Side-chain swaps in an antibody Fv modelled against a Ner DNA-binding domain

The target was a Ner winged helix-turn-helix DNA-binding domain-containing protein from Methylobrevis pamukkalensis. The site spanned several helices and loops near both ends of the chain.

Target sequence: MVDMQTKTLTPQIPEKPAERRAWIKFQLELRGTTFTGLAAELGVTLQAVSNTAFGRPNNRVEARLAQEIGVPQAALFSEHFDSNGQRIRALSARRRHVTPSTPTHNVEFPEAC

Starting Fv: VH: EVQLVESGGGLVQPKGSLKLSCAASGFTLSLYGMNWVRQAPGKGLEWVARIWSKLFNYVTYYADSVKDRFTISRDDSQSMLYLQMNNLKTEDTAMYYCVRYGTGYWGQGTSVTVSS VL: DIQMTQSPASLSASVGETVTITCRASGNINDKLAWFQQKQGKSPQLLVYNADILQDGVPSRFSGSGSGTQYSLKINSLQPEDFGSYYCQHNDDESSTFGGGTKLEIK

Computed backbone of the complex, before any changes:
């Protein structure tokens, strides 16, 4: 007997960034919307939406894309979530300088503030 | 325009069965996960069941209160969602809503009364 | 197995007041929380998703906030059409959980 892994959602969402962005764009088109339309509704740039679809972490834009497509956010951007469904804090941990060397965790985030 | 129209509710005796239907129009049902949600008279909302789209292999999930008694299913070619309810109990009395996952689209509901 | 505790269960307020409704989750839900309004005899309508994103067409006097386990819906300058019941909702892949609801009555 072969063990069929059917317990969790097994989506056919492309994992490679460029393919996933193209797939997201296609799913939006099927539903009558666009990156530009979503950017306007969210008050963000088109670039922000496109970069998020490519895989750049952005919780708010990710949620909007998932909402529009009708899939769980963690299925759409699985690399941003752990096995418990919690958002991975590696980006935040990098910001907090988890290595003791230098504060290179400052993705310009509020680093300039 | 997106519409979800439930039907098939009615009066049924305890331990009886009933099959609810939800006709979807104005959108491509096959692209979306779907839920049933119920509301007992004067009470709050209670999630009942979910069926995911073909993208997620039609995986189904149920609330503990209905597991093994209710079966959610779909027919994407006819744009229909179903809820088969078996071994009904008086606590299953509620308005049953068809709901598209991840969005704000709800049907008008169909009323189910389980009474002797 | 996330449980949602919504408070208050009922609330009376006058037109023009500001009211706040809260939901507490039994564990971190990472902003995966929606707010719905239900008027008597009608189906629920989505107000807010992902904790603080206003659904298209919802008046800006509604706002959501919170993180982790604590979330709130705020209604500024309450209008007559705002009375009804309000529910928070958490979704995960395998289930959905609603708060117990808040009945908002106009004084």
């Amino acid at each position: 007997m072969v063990d069929m892994q059917t317990k969790t959602l097994t989506p056919q969402i492309p994992e490679k960034p460029a393919e996933r962005r193209a797939w997201i764009k296609f799913q939006l088109e099927l539903r009558g919307t666009t990156f530009t339309g979503l950017a306007a509704e969210l008050g963000v740039t088109l670039q922000a939406v496109s970069n998020t679809a490519f895989g750049r972490p952005n919780n708010r834009v990710e949620a909007r894309l998932a909402q529009e497509i009708g899939v769980p956010q963690a299925a759409l951007f699985s690399e941003h979530f752990d096995s418990n469904g919690q958002r991975i804090r590696a980006l935040s941990a990098r910001r907090r300088h988890v290595t003791p060397s230098t504060p290179t965790h400052n993705v310009e985030f509020p680093e300039a503030c | 325009e997106v519409q979800l129209v439930e039907s098939g509710g009615g009066l049924v005796q305890p331990k009886g069965s009933l099959k609810l239907s939800c006709a979807a129009s104005g959108f491509t049902l096959s692209l979306y996960g779907m839920n049933w949600v119920r509301q007992a008279p004067g009470k709050g909302l209670e999630w009942v069941a979910r069926i995911w789209s073909k993208l997620f292999n039609y995986v189904t999930y149920y609330a503990d209160s209905v597991k093994d008694r209710f079966t959610i299913s779909r027919d994407d070619s006819q744009s229909m969602l179903y809820l088969q309810m078996n071994n009904l109990k008086t606590e299953d009395t509620a308005m049953y809503y068809c709901v598209r996952y991840g969005t704000g689209y709800w049907g008008q509901g169909t009323s189910v009364t389980v009474s002797s | 197995d996330i449980q949602m505790t919504q408070s208050p269960a009922s609330l009376s307020a006058s037109v023009g007041e500001t009211v706040t409704i809260t939901c507490r989750a039994s564990g971190n839900i990472n902003d995966k929380l929606a707010w719905f309004q239900q008027k008597q005899g009608k189906s629920p309508q989505l107000l807010v998703y992902n904790a603080d994103i206003l659904q298209d067409g919802v008046p800006s006097r509604f706002s959501g906030s919170g993180s982790g386990t604590q979330y709130s819906l705020k209604i500024n300058s309450l209008q007559p059409e705002d009375f009804g019941s309000y529910y928070c909702q958490h979704n995960d892949d395998e289930s959905s959980t609603f708060g117990g609801g808040t009945k908002l009555e106009i004084k």

Residues are numbered sequentially along each chain, not by an antibody scheme. All structures and binding effects were computed in silico, and none was measured. Each design was built on the baseline, meaning the best design up to that point, and compared with it.

Against the target, the heavy-chain L55M and F56H variant was predicted to perform far worse than the baseline. In the starting Fv, these CDR-H2 residues covered a largely nonpolar patch: L55 lay against target Q12, I13 and W23, and F56 against target L9, P11, V71, P72 and A75. The variant could not be placed reliably. A smaller, more polar histidine may have suited this patch poorly, but the two swaps could not be separated.

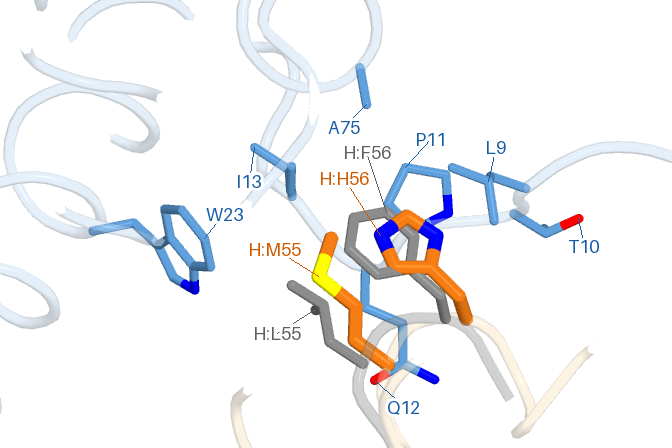
Heavy-chain L55M and F56H laid onto the earlier pose near target L9, P11, I13 and W23, with old side chains gray, new ones orange and target residues blue. In every panel, a dashed line is a polar contact in that particular model; the text goes by what most predictions agree on, which may be fewer bonds.

Judged against the baseline, light-chain I53V conferred diminished predicted binding. The CDR-L2 isoleucine had rested against target R60. Valine is only one carbon smaller, yet the model settled on no dependable pose, leaving the cause unclear.

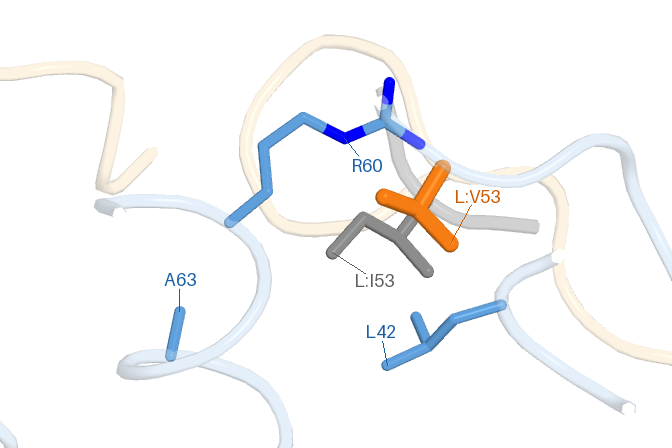
Light-chain I53V near target L42, R60 and A63.

Light-chain N28Y with I53V was likely a poorer binder than the baseline, according to the model. N28, in CDR-L1, had hydrogen-bonded to target Q86 through both side chain and backbone. The variant's placement was again uncertain. Since I53V had fared worse by itself, the tyrosine could not be assigned the blame.

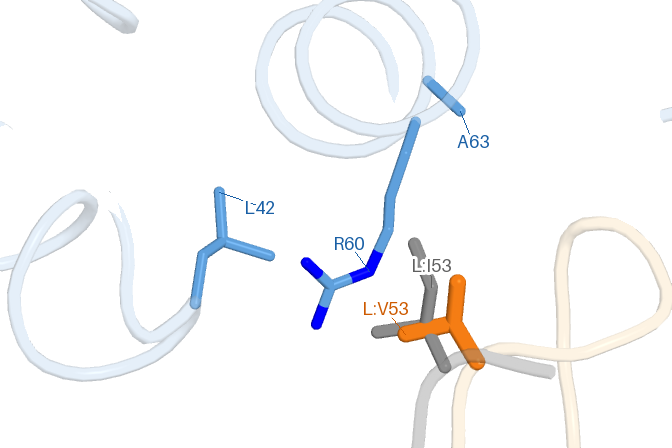
Light-chain I53V, from the paired swap, beside target L42, R60 and A63.

Heavy-chain V59Q with light-chain Y49F and E94Q was flagged for a possible gain in predicted affinity. Framework F49 gave up the tyrosine's hydrogen bond to target R64 but stayed against R64 and Q67 and also reached A63. In CDR-H2, Q59 met target L9, whereas valine had made no lasting contact. In CDR-L3, Q94 hydrogen-bonded to the backbone of target K7, a residue the glutamate had only grazed; an amide can donate such a bond and a carboxylate cannot. No swap could be credited alone, and all three entered the baseline.

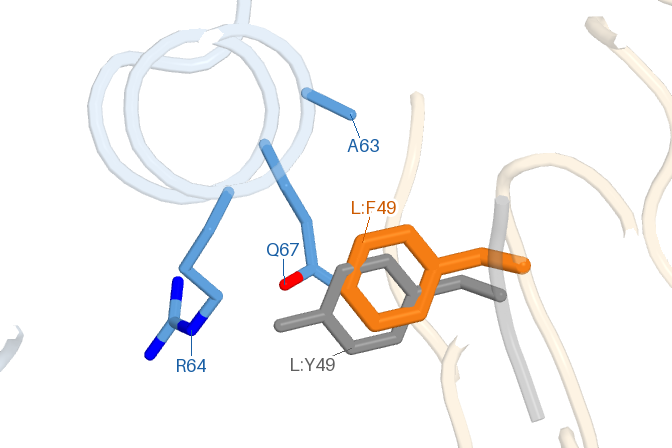
Light-chain Y49F beside target A63, R64 and Q67.

Given heavy-chain Y101W, the variant was expected to roughly equal the baseline in binding. The CDR-H3 tyrosine touched target G70 in that baseline, while the larger indole also covered V71 and P72. Either aromatic ring apparently suited this loop, and Y101 was retained.

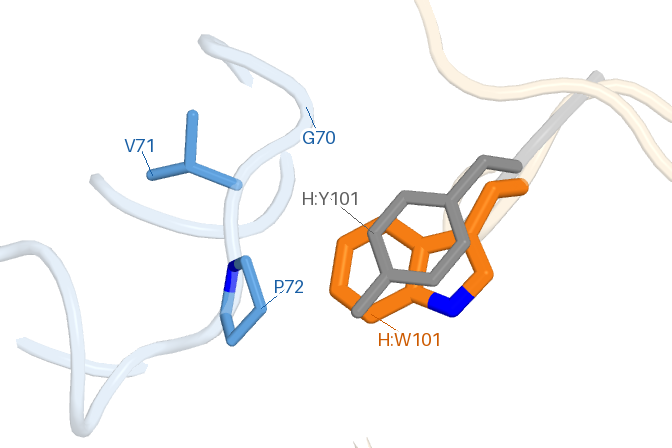
Heavy-chain Y101W beside target G70, V71 and P72.

The heavy-chain F56D variant was predicted to perform far worse against the target than the baseline. The phenyl ring had lain among target L9, P11, V71 and P72, and no credible pose emerged with aspartate. A short, charged side chain would probably leave this patch uncovered or pay heavily to shed its water there. As with the earlier histidine, the result suggested a need for nonpolar bulk.

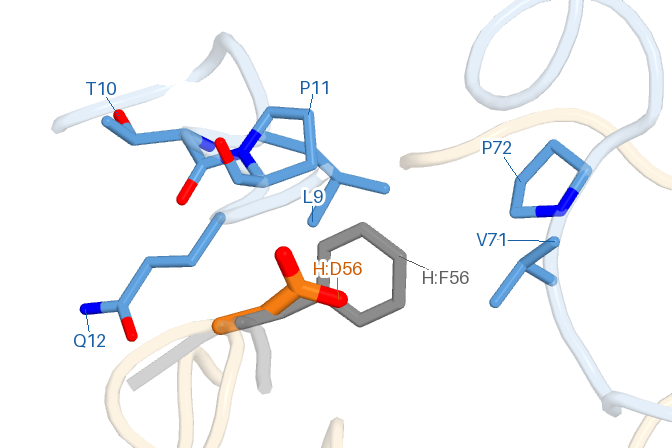
Heavy-chain F56D laid onto the earlier pose near target L9, P11, V71 and P72.

Relative to the baseline, heavy-chain L31M conferred improved predicted binding. Both side chains lay against target L30 and R31, although the backbone hydrogen bond from this CDR-H1 position to R31 was absent in the variant. Heavy-chain Y32 traded its packing against R31 for contact with target G70, and light-chain N28 gained a hydrogen bond to target Q86. The flexible, unbranched methionine may have fitted more easily along the leucine and the arginine's aliphatic stem. The swap was carried forward.

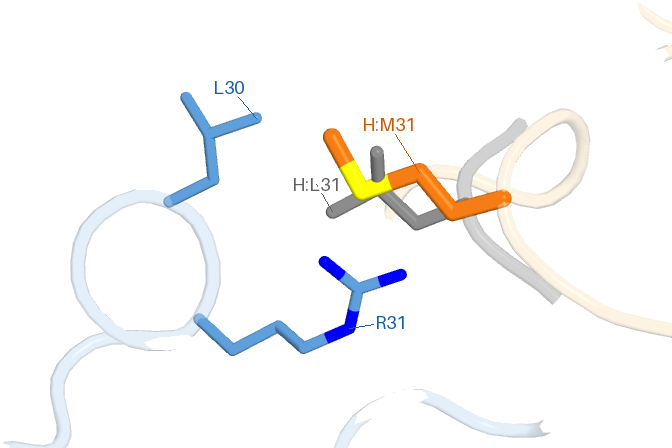
Heavy-chain L31M beside target L30 and R31.

Heavy-chain L55I with light-chain F49N was, by prediction, likely a far poorer binder than the baseline. L55 had contacted target Q12 and W23, and F49 had contacted target R64 and Q67; the variant had no trustworthy pose. Isoleucine branches closer to the backbone than leucine, and asparagine lacks a broad ring to lay against long side chains. Either difference, or both, could have been responsible.

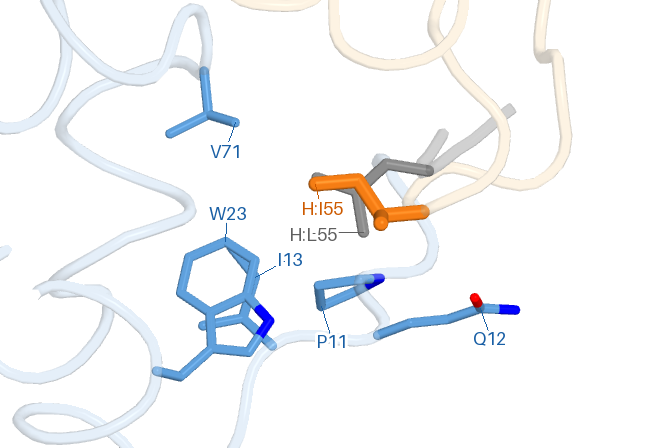
Heavy-chain L55I near target Q12, I13 and W23.

For light-chain K32A, the prediction flagged a possible affinity gain. The CDR-L1 lysine had touched and hydrogen-bonded to target Q73, whereas alanine made no persistent contact. Its neighbours formed new bonds, however: the N28 backbone to target Q86, and N30 to the backbone of target R87. Removing the long, charged side chain may have let CDR-L1 settle against this target loop. The variant became the baseline.

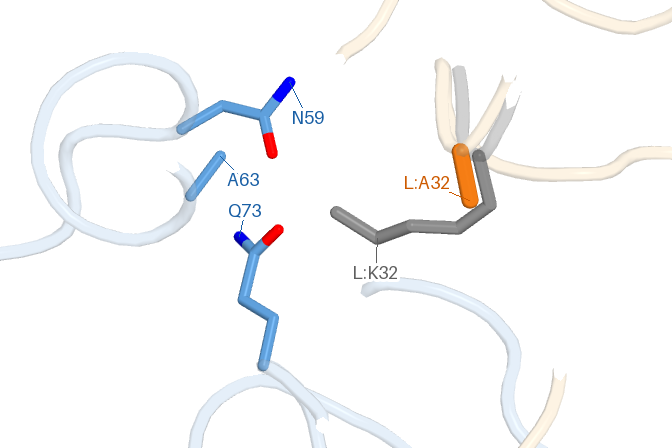
Light-chain K32A near target N59, A63 and Q73.

With heavy-chain S53N and light-chain D93E, the variant was expected to surpass the baseline in binding. Neither residue at heavy-chain position 53, in CDR-H2, engaged the target consistently. In CDR-L3, D93 had touched target L9, while the longer E93 reached P72 instead. Light-chain N30 came to rest against target R87, and heavy-chain W52 and F56 lost contact with L9. These exchanges did not reveal which swap mattered, and both were kept.

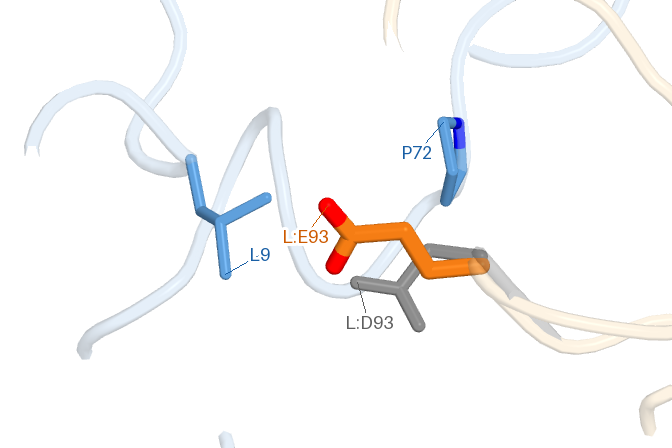
Light-chain D93E near target L9 and P72.

Against the target, the light-chain N91Q variant was predicted to perform on par with the baseline. Neither amide at this CDR-L3 position held a contact with the target, which may explain the indifference. Heavy-chain W52 and F56 regained target L9 without evident benefit, and the swap was not adopted.

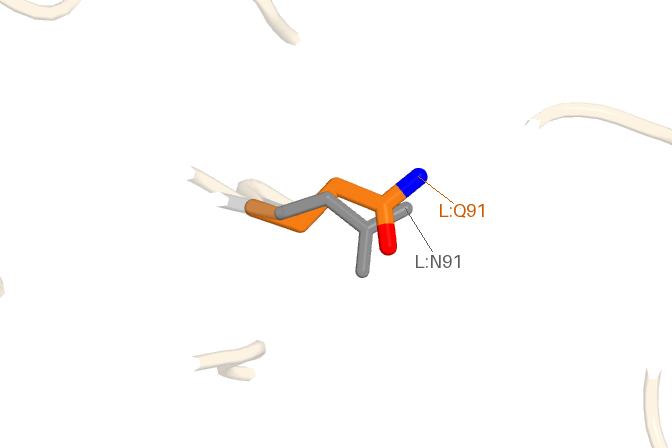
Light-chain N91Q, with no target residue close enough to be drawn.

Compared with the baseline, heavy-chain W52Y and T103S conferred essentially no change in predicted binding. In CDR-H2, Y52 kept the tryptophan's contact with target P72 and added L9. In CDR-H3, serine lost the threonine's marginal contact with target Q67. New hydrogen bonds from heavy-chain N57 and Y61 may have been offset by light-chain losses, including the bond from D31 to target N59. The baseline stood.

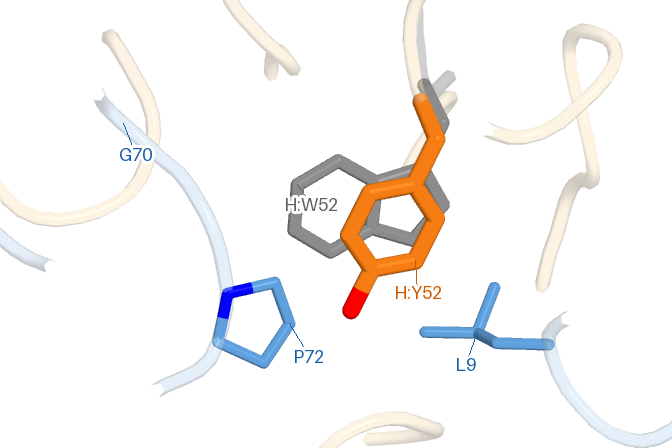
Heavy-chain W52Y near target L9, G70 and P72.

Heavy-chain Y58T was modelled as likely on par with the baseline. Neither side chain at this CDR-H2 position made a stable target contact. The pose shifted, bringing heavy-chain W52, F56 and Y61 against target L9 and parting light-chain N30 from its packing against target R87. The ring appeared dispensable, but the swap was not kept.

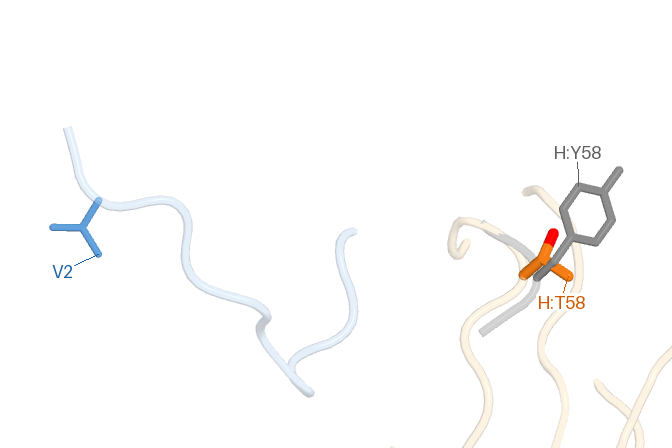
Heavy-chain Y58T near target V2.

Heavy-chain T103S, alone, was flagged as possibly neutral for predicted affinity. The threonine had only brushed target Q67, so losing its methyl group probably cost little. Added contacts from heavy-chain W52, F56 and Y61 to target L9 again brought no advantage, and T103 remained.

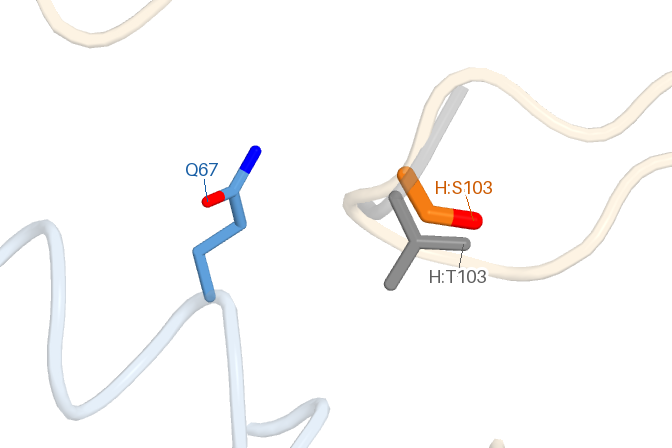
Heavy-chain T103S near target Q67.

Given heavy-chain T103S together with light-chain N91Q, the variant was expected to about match the baseline in binding. Neither new side chain held onto the target. Target Q67 gained a hydrogen bond from the heavy-chain G102 backbone and lost one from light-chain Q55. Swaps that were neutral separately stayed neutral together, and the baseline was unchanged.

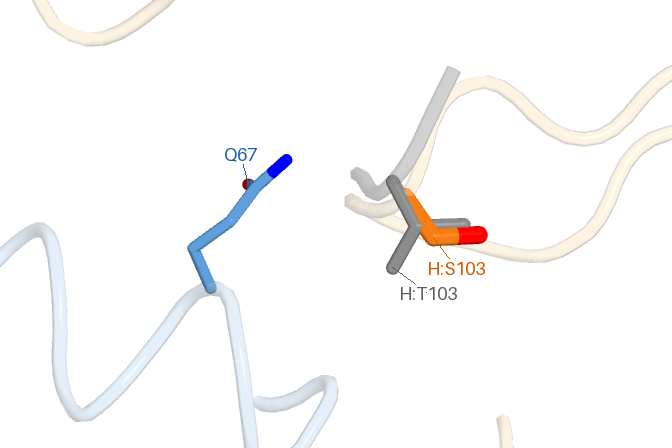
Heavy-chain T103S, from the paired swap, beside target Q67.

The heavy-chain Y32F variant was predicted to perform worse against the target than the baseline. Phenylalanine preserved this CDR-H1 position's contact with target G70 but lost the hydrogen bond to target R31. The bond from light-chain Q55 to target Q67 also disappeared, though that had been tolerated in the preceding design. The missing hydroxyl was therefore the likelier cause, and Y32 was retained.

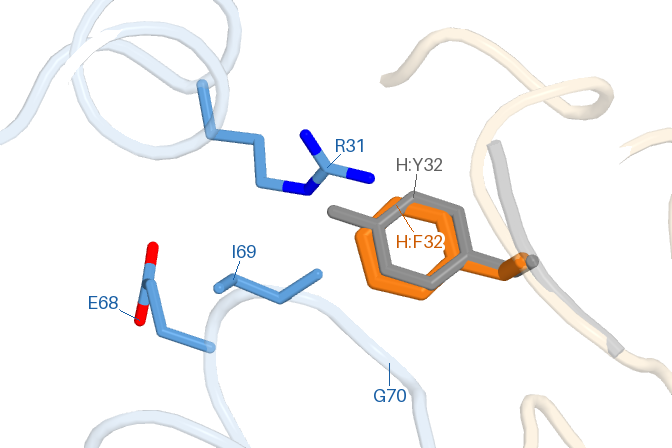
Heavy-chain Y32F near target R31, E68, I69 and G70.

Judged against the baseline, light-chain I53A conferred no appreciable change in predicted binding, and it was not adopted. Alanine gave up the contact with target R60, and light-chain N30 lost its hold on the target G85–R87 loop. Hydrogen bonds from heavy-chain G102 to target Q67 and from light-chain N50 to the target A63 backbone may have compensated. Because valine had fared worse in an earlier background, side-chain size alone did not explain this position.

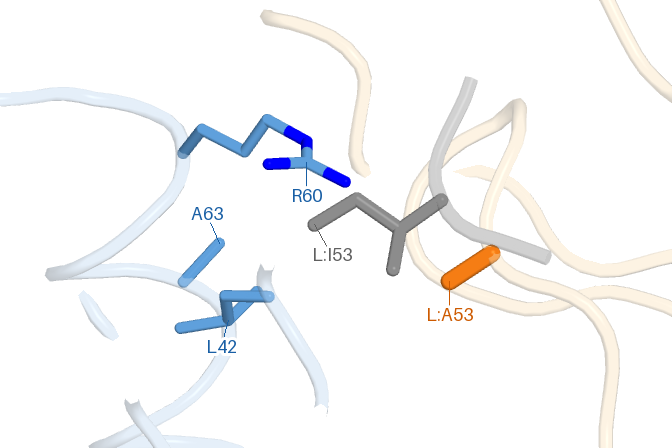
Light-chain I53A near target L42, R60 and A63.

The best design overall carried heavy-chain L31M, S53N and V59Q and light-chain K32A, Y49F, D93E and E94Q. It had a confidently modelled interface and was predicted to bind far better than the starting Fv.

Final Fv: VH: EVQLVESGGGLVQPKGSLKLSCAASGFTLSMYGMNWVRQAPGKGLEWVARIWNKLFNYQTYYADSVKDRFTISRDDSQSMLYLQMNNLKTEDTAMYYCVRYGTGYWGQGTSVTVSS VL: DIQMTQSPASLSASVGETVTITCRASGNINDALAWFQQKQGKSPQLLVFNADILQDGVPSRFSGSGSGTQYSLKINSLQPEDFGSYYCQHNDEQSSTFGGGTKLEIK

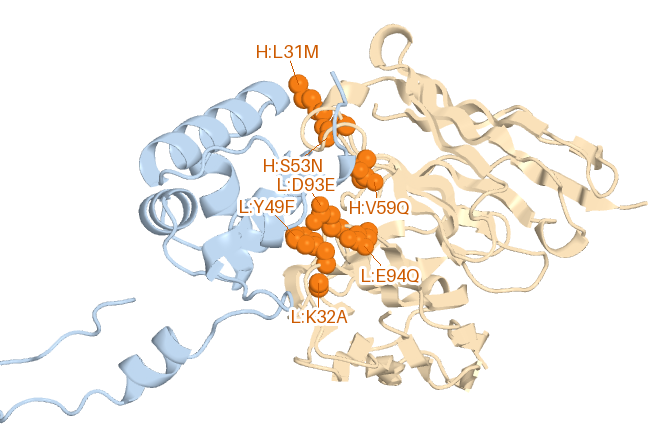
The final complex, with the target pale blue, the binder pale orange and side chains differing from the start shown as orange spheres.

On the heavy chain, the predictions favored nonpolar coverage of the target: F56 against P11, V71, P72 and A75, L55 against Q12, I13 and W23, and aromatic rings at positions 52 and 101 near P72. Beside target L30 and R31, they favored methionine at heavy-chain position 31 and a tyrosine at 32 able to hydrogen-bond to the arginine.

On the light chain, the favored surface was more polar. N30 bonded to the target G85 and R87 backbone, D31 to target N59 and Q55 to target Q67, while D52 formed a salt bridge with target R60; these residues were never swapped themselves. F49 lay against target R64 and Q67, and a small alanine was preferred to lysine at position 32. Swaps at heavy-chain 58 and 103 and light-chain 91 offered little. The predictions argued against a charge at heavy-chain 56, removal of the heavy-chain Y32 hydroxyl and valine at light-chain 53. They also advised caution with heavy-chain L55M, L55I and F56H and light-chain F49N, which fared very poorly but were tested only in pairs.